The starting design is a nanobody modelled against 2-iminobutanoate/2-iminopropanoate deaminase, where it sits across two loops of the target.

Target sequence: MSPKRIISTPLAPQPIGPYSQAVQVGNTVYLSGQIGMNVRTNEMVTGPIRDEAQQAFTNMKAVVEASGAKMSDVVKVNIFIRNFNDFPAINDVMKEFFQSPFPARSTVGVAELPKNARVEIESIVVIE

Starting binder: EVQLVESGGGLVQAGGSLRLFCAASGFTSGETLEAWLRQAPGKRREWVALITDSGYITYAKSVKDRFTISRDNAKNTVSLQMNSLKPEDTAIYFCAKYLLLKNGLDVSWGQGTQVTVSS

A model of the two together, with the target as the first chain:
């Protein structure tokens, strides 16, 4: 089994608990979930869900790039949302970050997310 | 656009201190982050300390409580006070300034300054 590589970037929110922003084993990078936290203020983005989702995807992109990968190397995205009424807006935001062929995706409704977030996204990257 | 020049590197014995300076010339406005990164021989460049335009500060775990980042807006400089230095802190230290854009960023790098911590 290949050694673990810990991925860390100042361009995404720093971990507040016992986790890493991402961990790479071999060609596969496992990213922690990202919420819409503004990296320059360390506070949640408020206002329309589109702005919160855009920040969450921006944070995820920063970690993807810190691993040495591109967004086109993302093979799976898991999206956790508190309210499915937000799904169309979140889906539109995702289109801004990905091109066809799109990654595999699951979307799941949840009761709560950290920091009262409305959306959290996590992903898996494979670097070939 | 902005140019960054590091200074203050050198040779120091373990347990000692150094202060690095990053002088910026040119001007940027907007949402920014300023950081110190380092690259040890044979290793990837890693970030060490961060200060944002809003004043938010954070450190890598390996240097927390030993290093202090600060900014002097009047002199347009960012500094890194490095205390209790260890041989594993030996690296080329770079400052960087990130300008956050709507869906991307611009980054400016300094040339780097060598820090060597002897046993």
């Amino acid at each position: 089994m290949s050694p673990k590589r810990i991925i860390s970037t100042p361009l995404a929110p720093q971990p507040i608990g016992p986790y890493s922003q991402a961990v790479q084993v071999g060609n596969t990078v496992y990213l922690s979930g990202q919420i819409g936290m503004n990296v320059r203020t360390n506070e949640m983005v408020t206002g329309p869900i589109r702005d919160e989702a855009q920040q969450a995807f921006t944070n995820m992109k920063a970690v993807v790039e810190a691993s040495g990968a591109k967004m086109s190397d993302v093979v799976k995205v898991n999206i956790f949302i508190r309210n499915f009424n937000d799904f169309p807006a979140i889906n539109d935001v995702m289109k801004e970050f990905f091109q066809s062929p799109f990654p595999a995706r699951s979307t799941v409704g949840v009761a709560e997310l950290p920091k009262n977030a409305r959306v959290e996204i996590e992903s898996i990257v494979v670097i070939e | 656009e902005v140019q960054l020049v590091e200074s203050g590197g050198g040779l120091v014995q373990a347990g000692g201190s150094l202060r690095l300076f990053c002088a910026a010339s040119g001007f940027t406005s907007g949402e920014t982050l300023e950081a110190w990164l380092r690259q040890a021989p044979g290793k990837r460049r890693e970030w060490v300390a961060l200060i944002t335009d809003s004043g938010y500060i954070t450190y890598a775990k390996s240097v927390k409580d030993r290093f202090t980042i600060s900014r002097d807006n009047a002199k347009n400089t960012v500094s890194l006070q490095m205390n209790s230095l260890k041989p594993e802190d030996t690296a080329i230290y770079f400052c960087a300034k990130y300008l956050l854009l709507k869906n991307g960023l611009d980054v400016s790098w300094g040339q780097g300054t060598q820090v060597t911590v002897s046993s």

Numbering runs sequentially along each chain, with no antibody scheme. At one loop, the binder's framework Trp47 lies against target Ser8, Thr9, Pro10 and Gln14, hydrogen bonding to Ser8. Binder Leu50 meets target Pro10, while binder Tyr98 and Leu105 meet target Leu11.

At the other loop, target Arg40 forms salt bridges with binder Glu31 and Asp53, and its backbone hydrogen bonds with binder Thr52 and Ser54. All structures and outcomes here come from computation, and none is measured. Each variant is compared with the template, meaning the best design so far.

## Variant 1: Y56V

My read on Y56V is that it probably makes no real difference to predicted affinity. In CDR2, the binder's tyrosine rests against target Asn42, whereas the smaller valine meets target Thr41. Trading one contact for another may explain the tie, and the template stays.

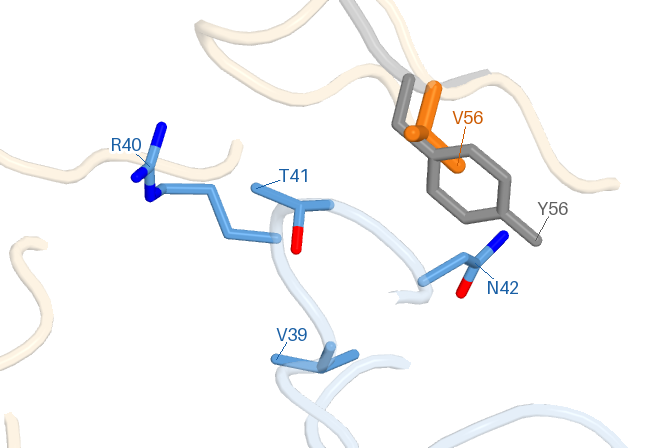
Y56V beside target Val39, Arg40, Thr41 and Asn42, with the old side chain gray, the new one orange and target residues blue. Dashes in these pictures mark polar contacts in a single prediction; the discussion ignores those that don't recur across predictions.

## Variant 2: T58N

The prediction marks T58N as affinity-enhancing. This CDR2 position only grazes target Gln14, whether it holds threonine or asparagine, so its own contacts don't explain the gain. Binder Leu33 now meets target Pro10, which suggests an indirect effect on how the binder sits. T58N joins the template.

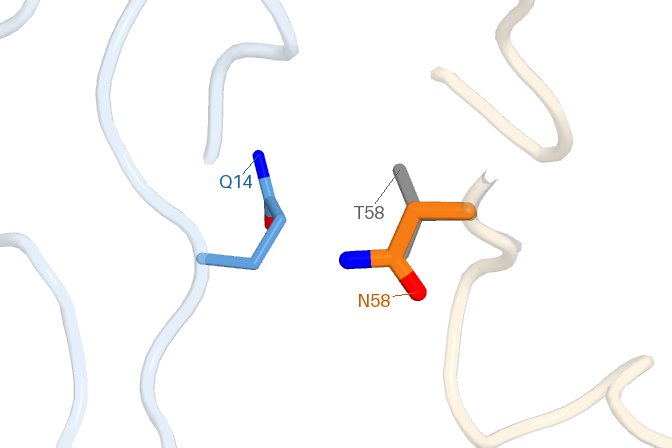
T58N with target Gln14.

## Variant 3: L33Y

Against this target, L33Y is predicted to be strongly unfavorable. The CDR1 leucine lies against target Pro10, but with tyrosine there the binder has no reliable placement. The larger, rigid ring may not fit beside the proline. Leu33 stays.

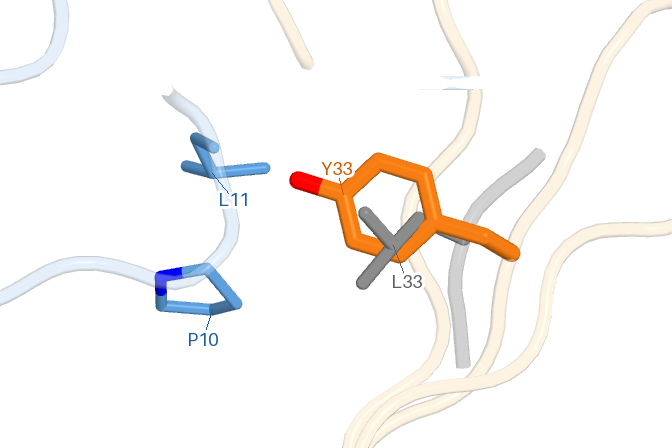
L33Y laid onto the earlier design's pose, with target Pro10 and Leu11.

## Variant 4: N103I

For the N103I variant, modelled binding is weaker than the template's. In CDR3, binder Asn103 hydrogen bonds to target Gln54 and, through a backbone bond, to target Lys61. Isoleucine merely brushes both, and binder Leu100 loses contact with target Arg40, although binder Ser54 gains some. This polar helix face probably suits an amide better than a hydrocarbon, and Asn103 is kept.

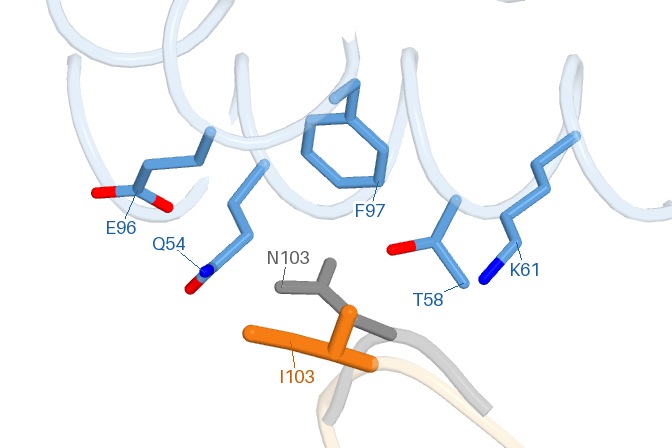
N103I with target Gln54, Thr58, Lys61, Glu96 and Phe97.

## Variant 5: T52S

Bearing T52S, the binder is expected to bind with about the same strength. Like threonine, serine at this CDR2 position touches target Arg40 and hydrogen bonds to its backbone. Both carry a hydroxyl, so threonine's extra methyl group looks dispensable. The template is unchanged.

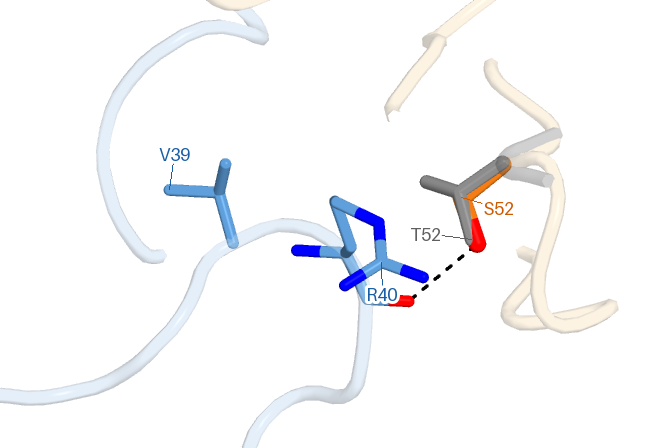
T52S next to target Val39 and Arg40.

## Variant 6: S54V

I read S54V as a probable gain in predicted affinity. The CDR2 serine gives up its hydrogen bond to the backbone of target Arg40, and valine instead nestles against target Arg40 and Thr41. Covering their nonpolar atoms may be worth more than a hydrogen bond that water can also supply. S54V is carried forward alongside T58N.

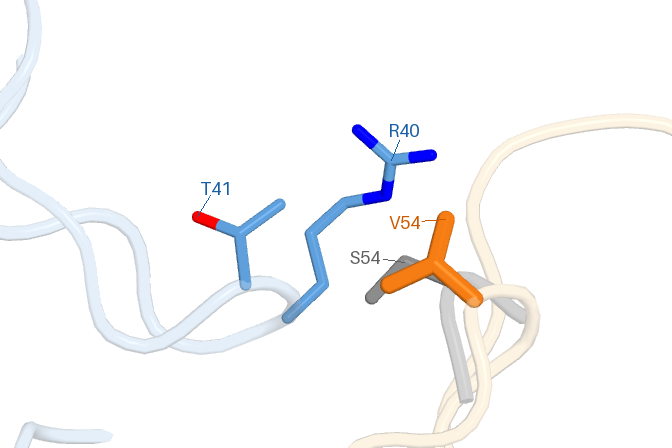
S54V beside target Arg40 and Thr41.

## Variant 7: Y56V

On the updated template, Y56V is computed to be affinity-neutral. Valine now reaches target Arg40, Thr41 and Asn42, where tyrosine meets only Asn42, but binder Leu33 comes away from target Pro10. The local gain and the distant loss may cancel. Tyr56 remains.

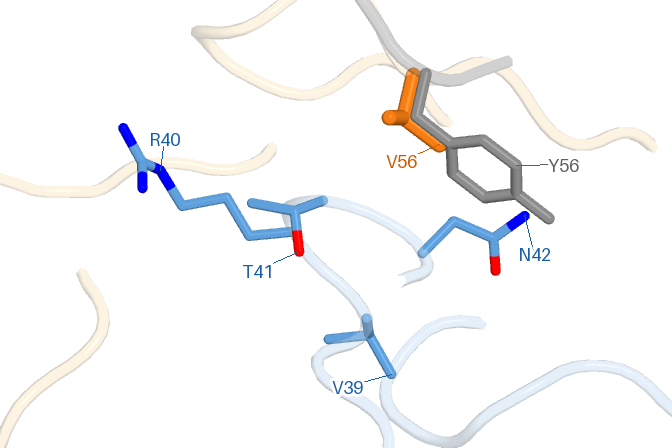
Y56V with target Val39, Arg40, Thr41 and Asn42.

## Variant 8: L105A

L105A comes out favorable for modelled binding to the target. Alanine keeps the CDR3 leucine's contact with target Leu11, and new contacts appear elsewhere. Binder Tyr98 reaches target Pro10, binder Asp53 settles against target Arg40, and binder Lys102 makes a backbone hydrogen bond to target Thr58. A smaller side chain plausibly lets the binder seat more closely. L105A enters the template.

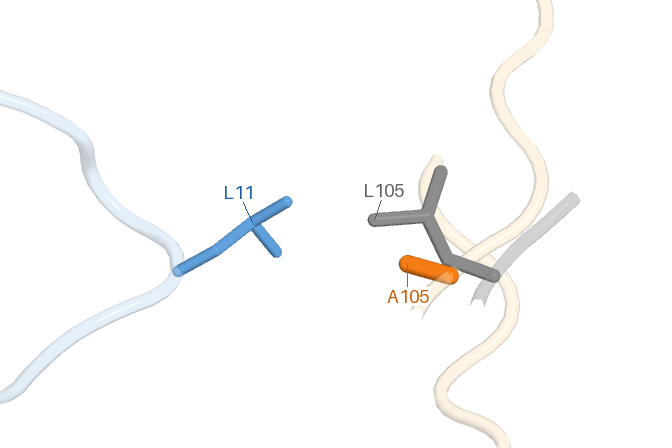
L105A next to target Leu11.

## Variant 9: L100D

Predicted binding of the L100D variant is far weaker than the template's. The CDR3 leucine leans on target Arg40, while aspartate finds no lasting contact despite its complementary charge. Binder Lys102 also loses its hold on target Gln54 and Thr58, and binder Asn103 loses the backbone bond to target Lys61. Leucine's fit may help position this whole stretch, and it stays.

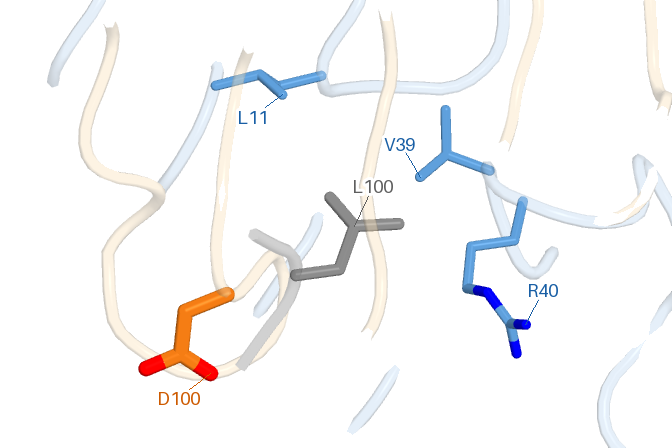
L100D with target Leu11, Val39 and Arg40.

## Variant 10: T52E

With T52E, the binder is predicted to bind much less strongly. Threonine sits against target Arg40 and bonds to its backbone, but the glutamate variant cannot be placed with confidence. A long, charged side chain probably fits poorly in a spot suited to a short hydroxyl, even beside an arginine. Thr52 is retained.

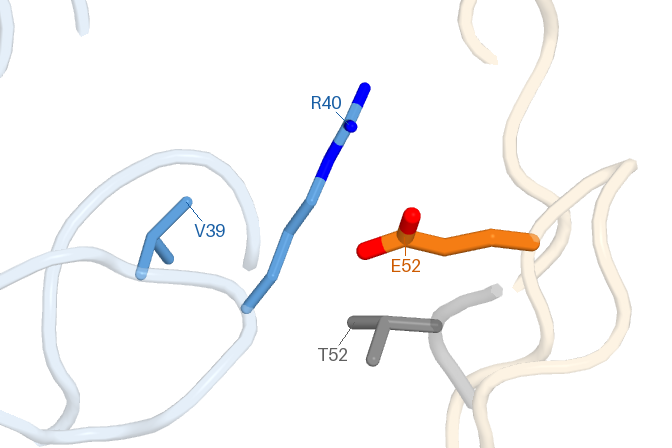
T52E beside target Val39 and Arg40.

## Variant 11: Y98M

My reading of Y98M is a probable loss in computed affinity. Methionine touches target Pro10 and Leu11 just as the CDR3 tyrosine does, and binder Leu100 even gains contact with target Val39, so the contacts don't account for the drop. A flat aromatic ring may simply match proline better than a flexible chain does. The template keeps Tyr98.

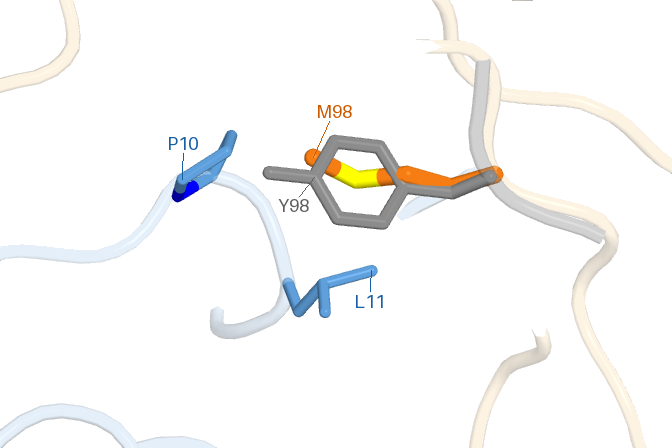
Y98M with target Pro10 and Leu11.

## Variant 12: L33I

The predicted label for L33I is affinity-reducing. Isoleucine keeps the CDR1 contact with target Pro10 and adds target Val39. However, binder Asp53 no longer fits snugly against target Arg40, and binder Lys102 loses its contacts with target Gln54 and Thr58. Taken with L33Y, this suggests that leucine's particular shape helps seat the binder. Leu33 stays.

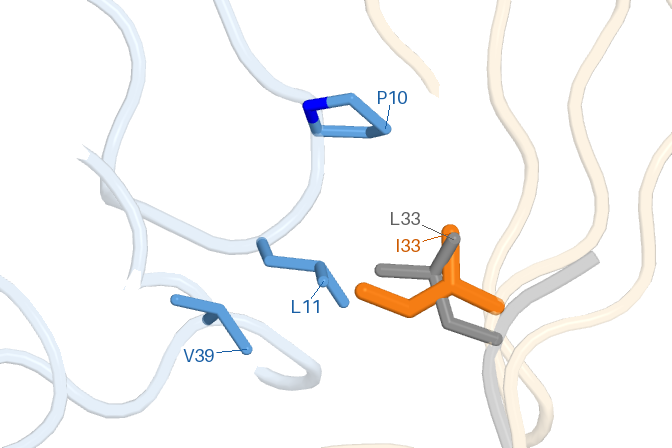
L33I beside target Pro10, Leu11 and Val39.

## Variant 13: T52W

T52W is unfavorable for binding in the prediction. Tryptophan touches target Val39 as well as Arg40, and the hydrogen bond moves from the backbone of Arg40 to that of Val39. Meanwhile, binder Tyr98 leaves target Pro10, and binder Lys102 leaves target Gln54 and Thr58. Extra bulk in CDR2 seems to come at the expense of CDR3, and the mutation is dropped.

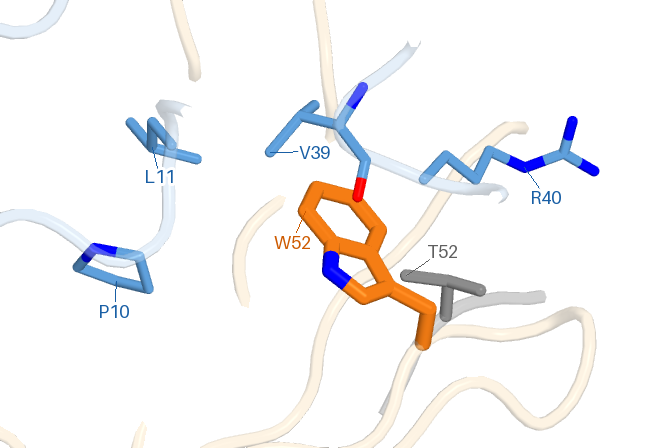
T52W with target Pro10, Leu11, Val39 and Arg40.

## Variant 14: L100Y

For the L100Y variant, expected binding is far weaker than the template's. Tyrosine preserves the CDR3 contact with target Arg40 and adds target Leu11, while binder Asp53 loses its close fit against Arg40. Those changes hardly explain so large a drop. Since aspartate also fares badly, the position may need a medium-sized aliphatic side chain. Leu100 remains.

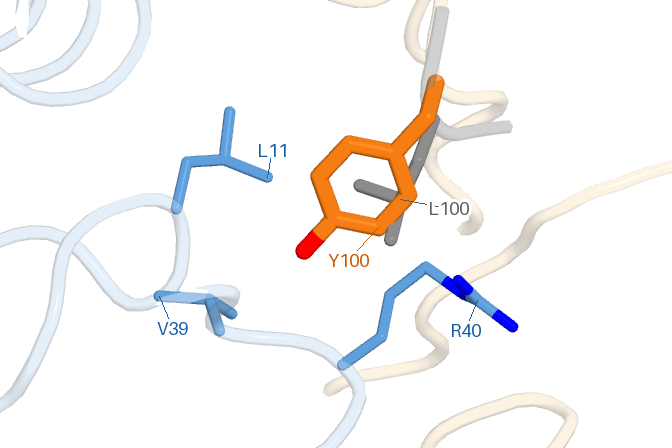
L100Y next to target Leu11, Val39 and Arg40.

## Variant 15: G104N

Carrying G104N, the binder has essentially unchanged predicted binding strength. The CDR3 glycine skims target Thr58, and asparagine only skims target Thr58, Lys61 and Glu65. Neither engages firmly, which fits a position at the rim of the interface. The template keeps Gly104.

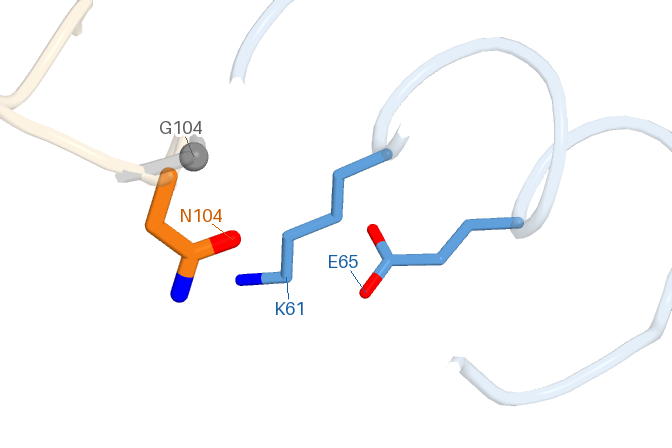
G104N with target Lys61 and Glu65.

## The final design

The best design overall is T58N+S54V+L105A. It ranks far above the start in the predictions, and its interface is modelled with confidence.

Final binder: EVQLVESGGGLVQAGGSLRLFCAASGFTSGETLEAWLRQAPGKRREWVALITDVGYINYAKSVKDRFTISRDNAKNTVSLQMNSLKPEDTAIYFCAKYLLLKNGADVSWGQGTQVTVSS

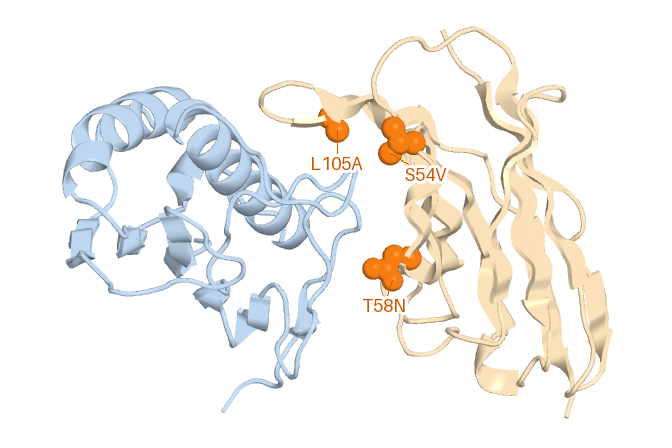
The whole final complex, with the target pale blue, the binder pale orange and the side chains changed by T58N+S54V+L105A as orange spheres.

## What this target wants

The predictions favor a binder that holds three patches together. At target Pro10 and Leu11, they favor nonpolar and aromatic side chains: binder Leu33, Trp47, Leu50 and Tyr98, with a small alanine at 105.

Around target Arg40, the favored design has salt bridges from binder Glu31 and Asp53, a short hydroxyl side chain at 52, and aliphatic contacts from Val54 and Leu100. Along the helix bearing target Gln54, Thr58 and Lys61, it has hydrogen bonds from binder Lys102 and Asn103. Asparagine is also preferred at binder position 58, perhaps indirectly, while valine at 56 and asparagine at 104 make little difference.

On the binder, the predictions argue against tyrosine or isoleucine at 33, long or bulky residues at 52, methionine at 98, aspartate or tyrosine at 100, and isoleucine at 103. Neither added acid near target Arg40 helps, and an extra local contact is no sign of progress when contacts elsewhere slip.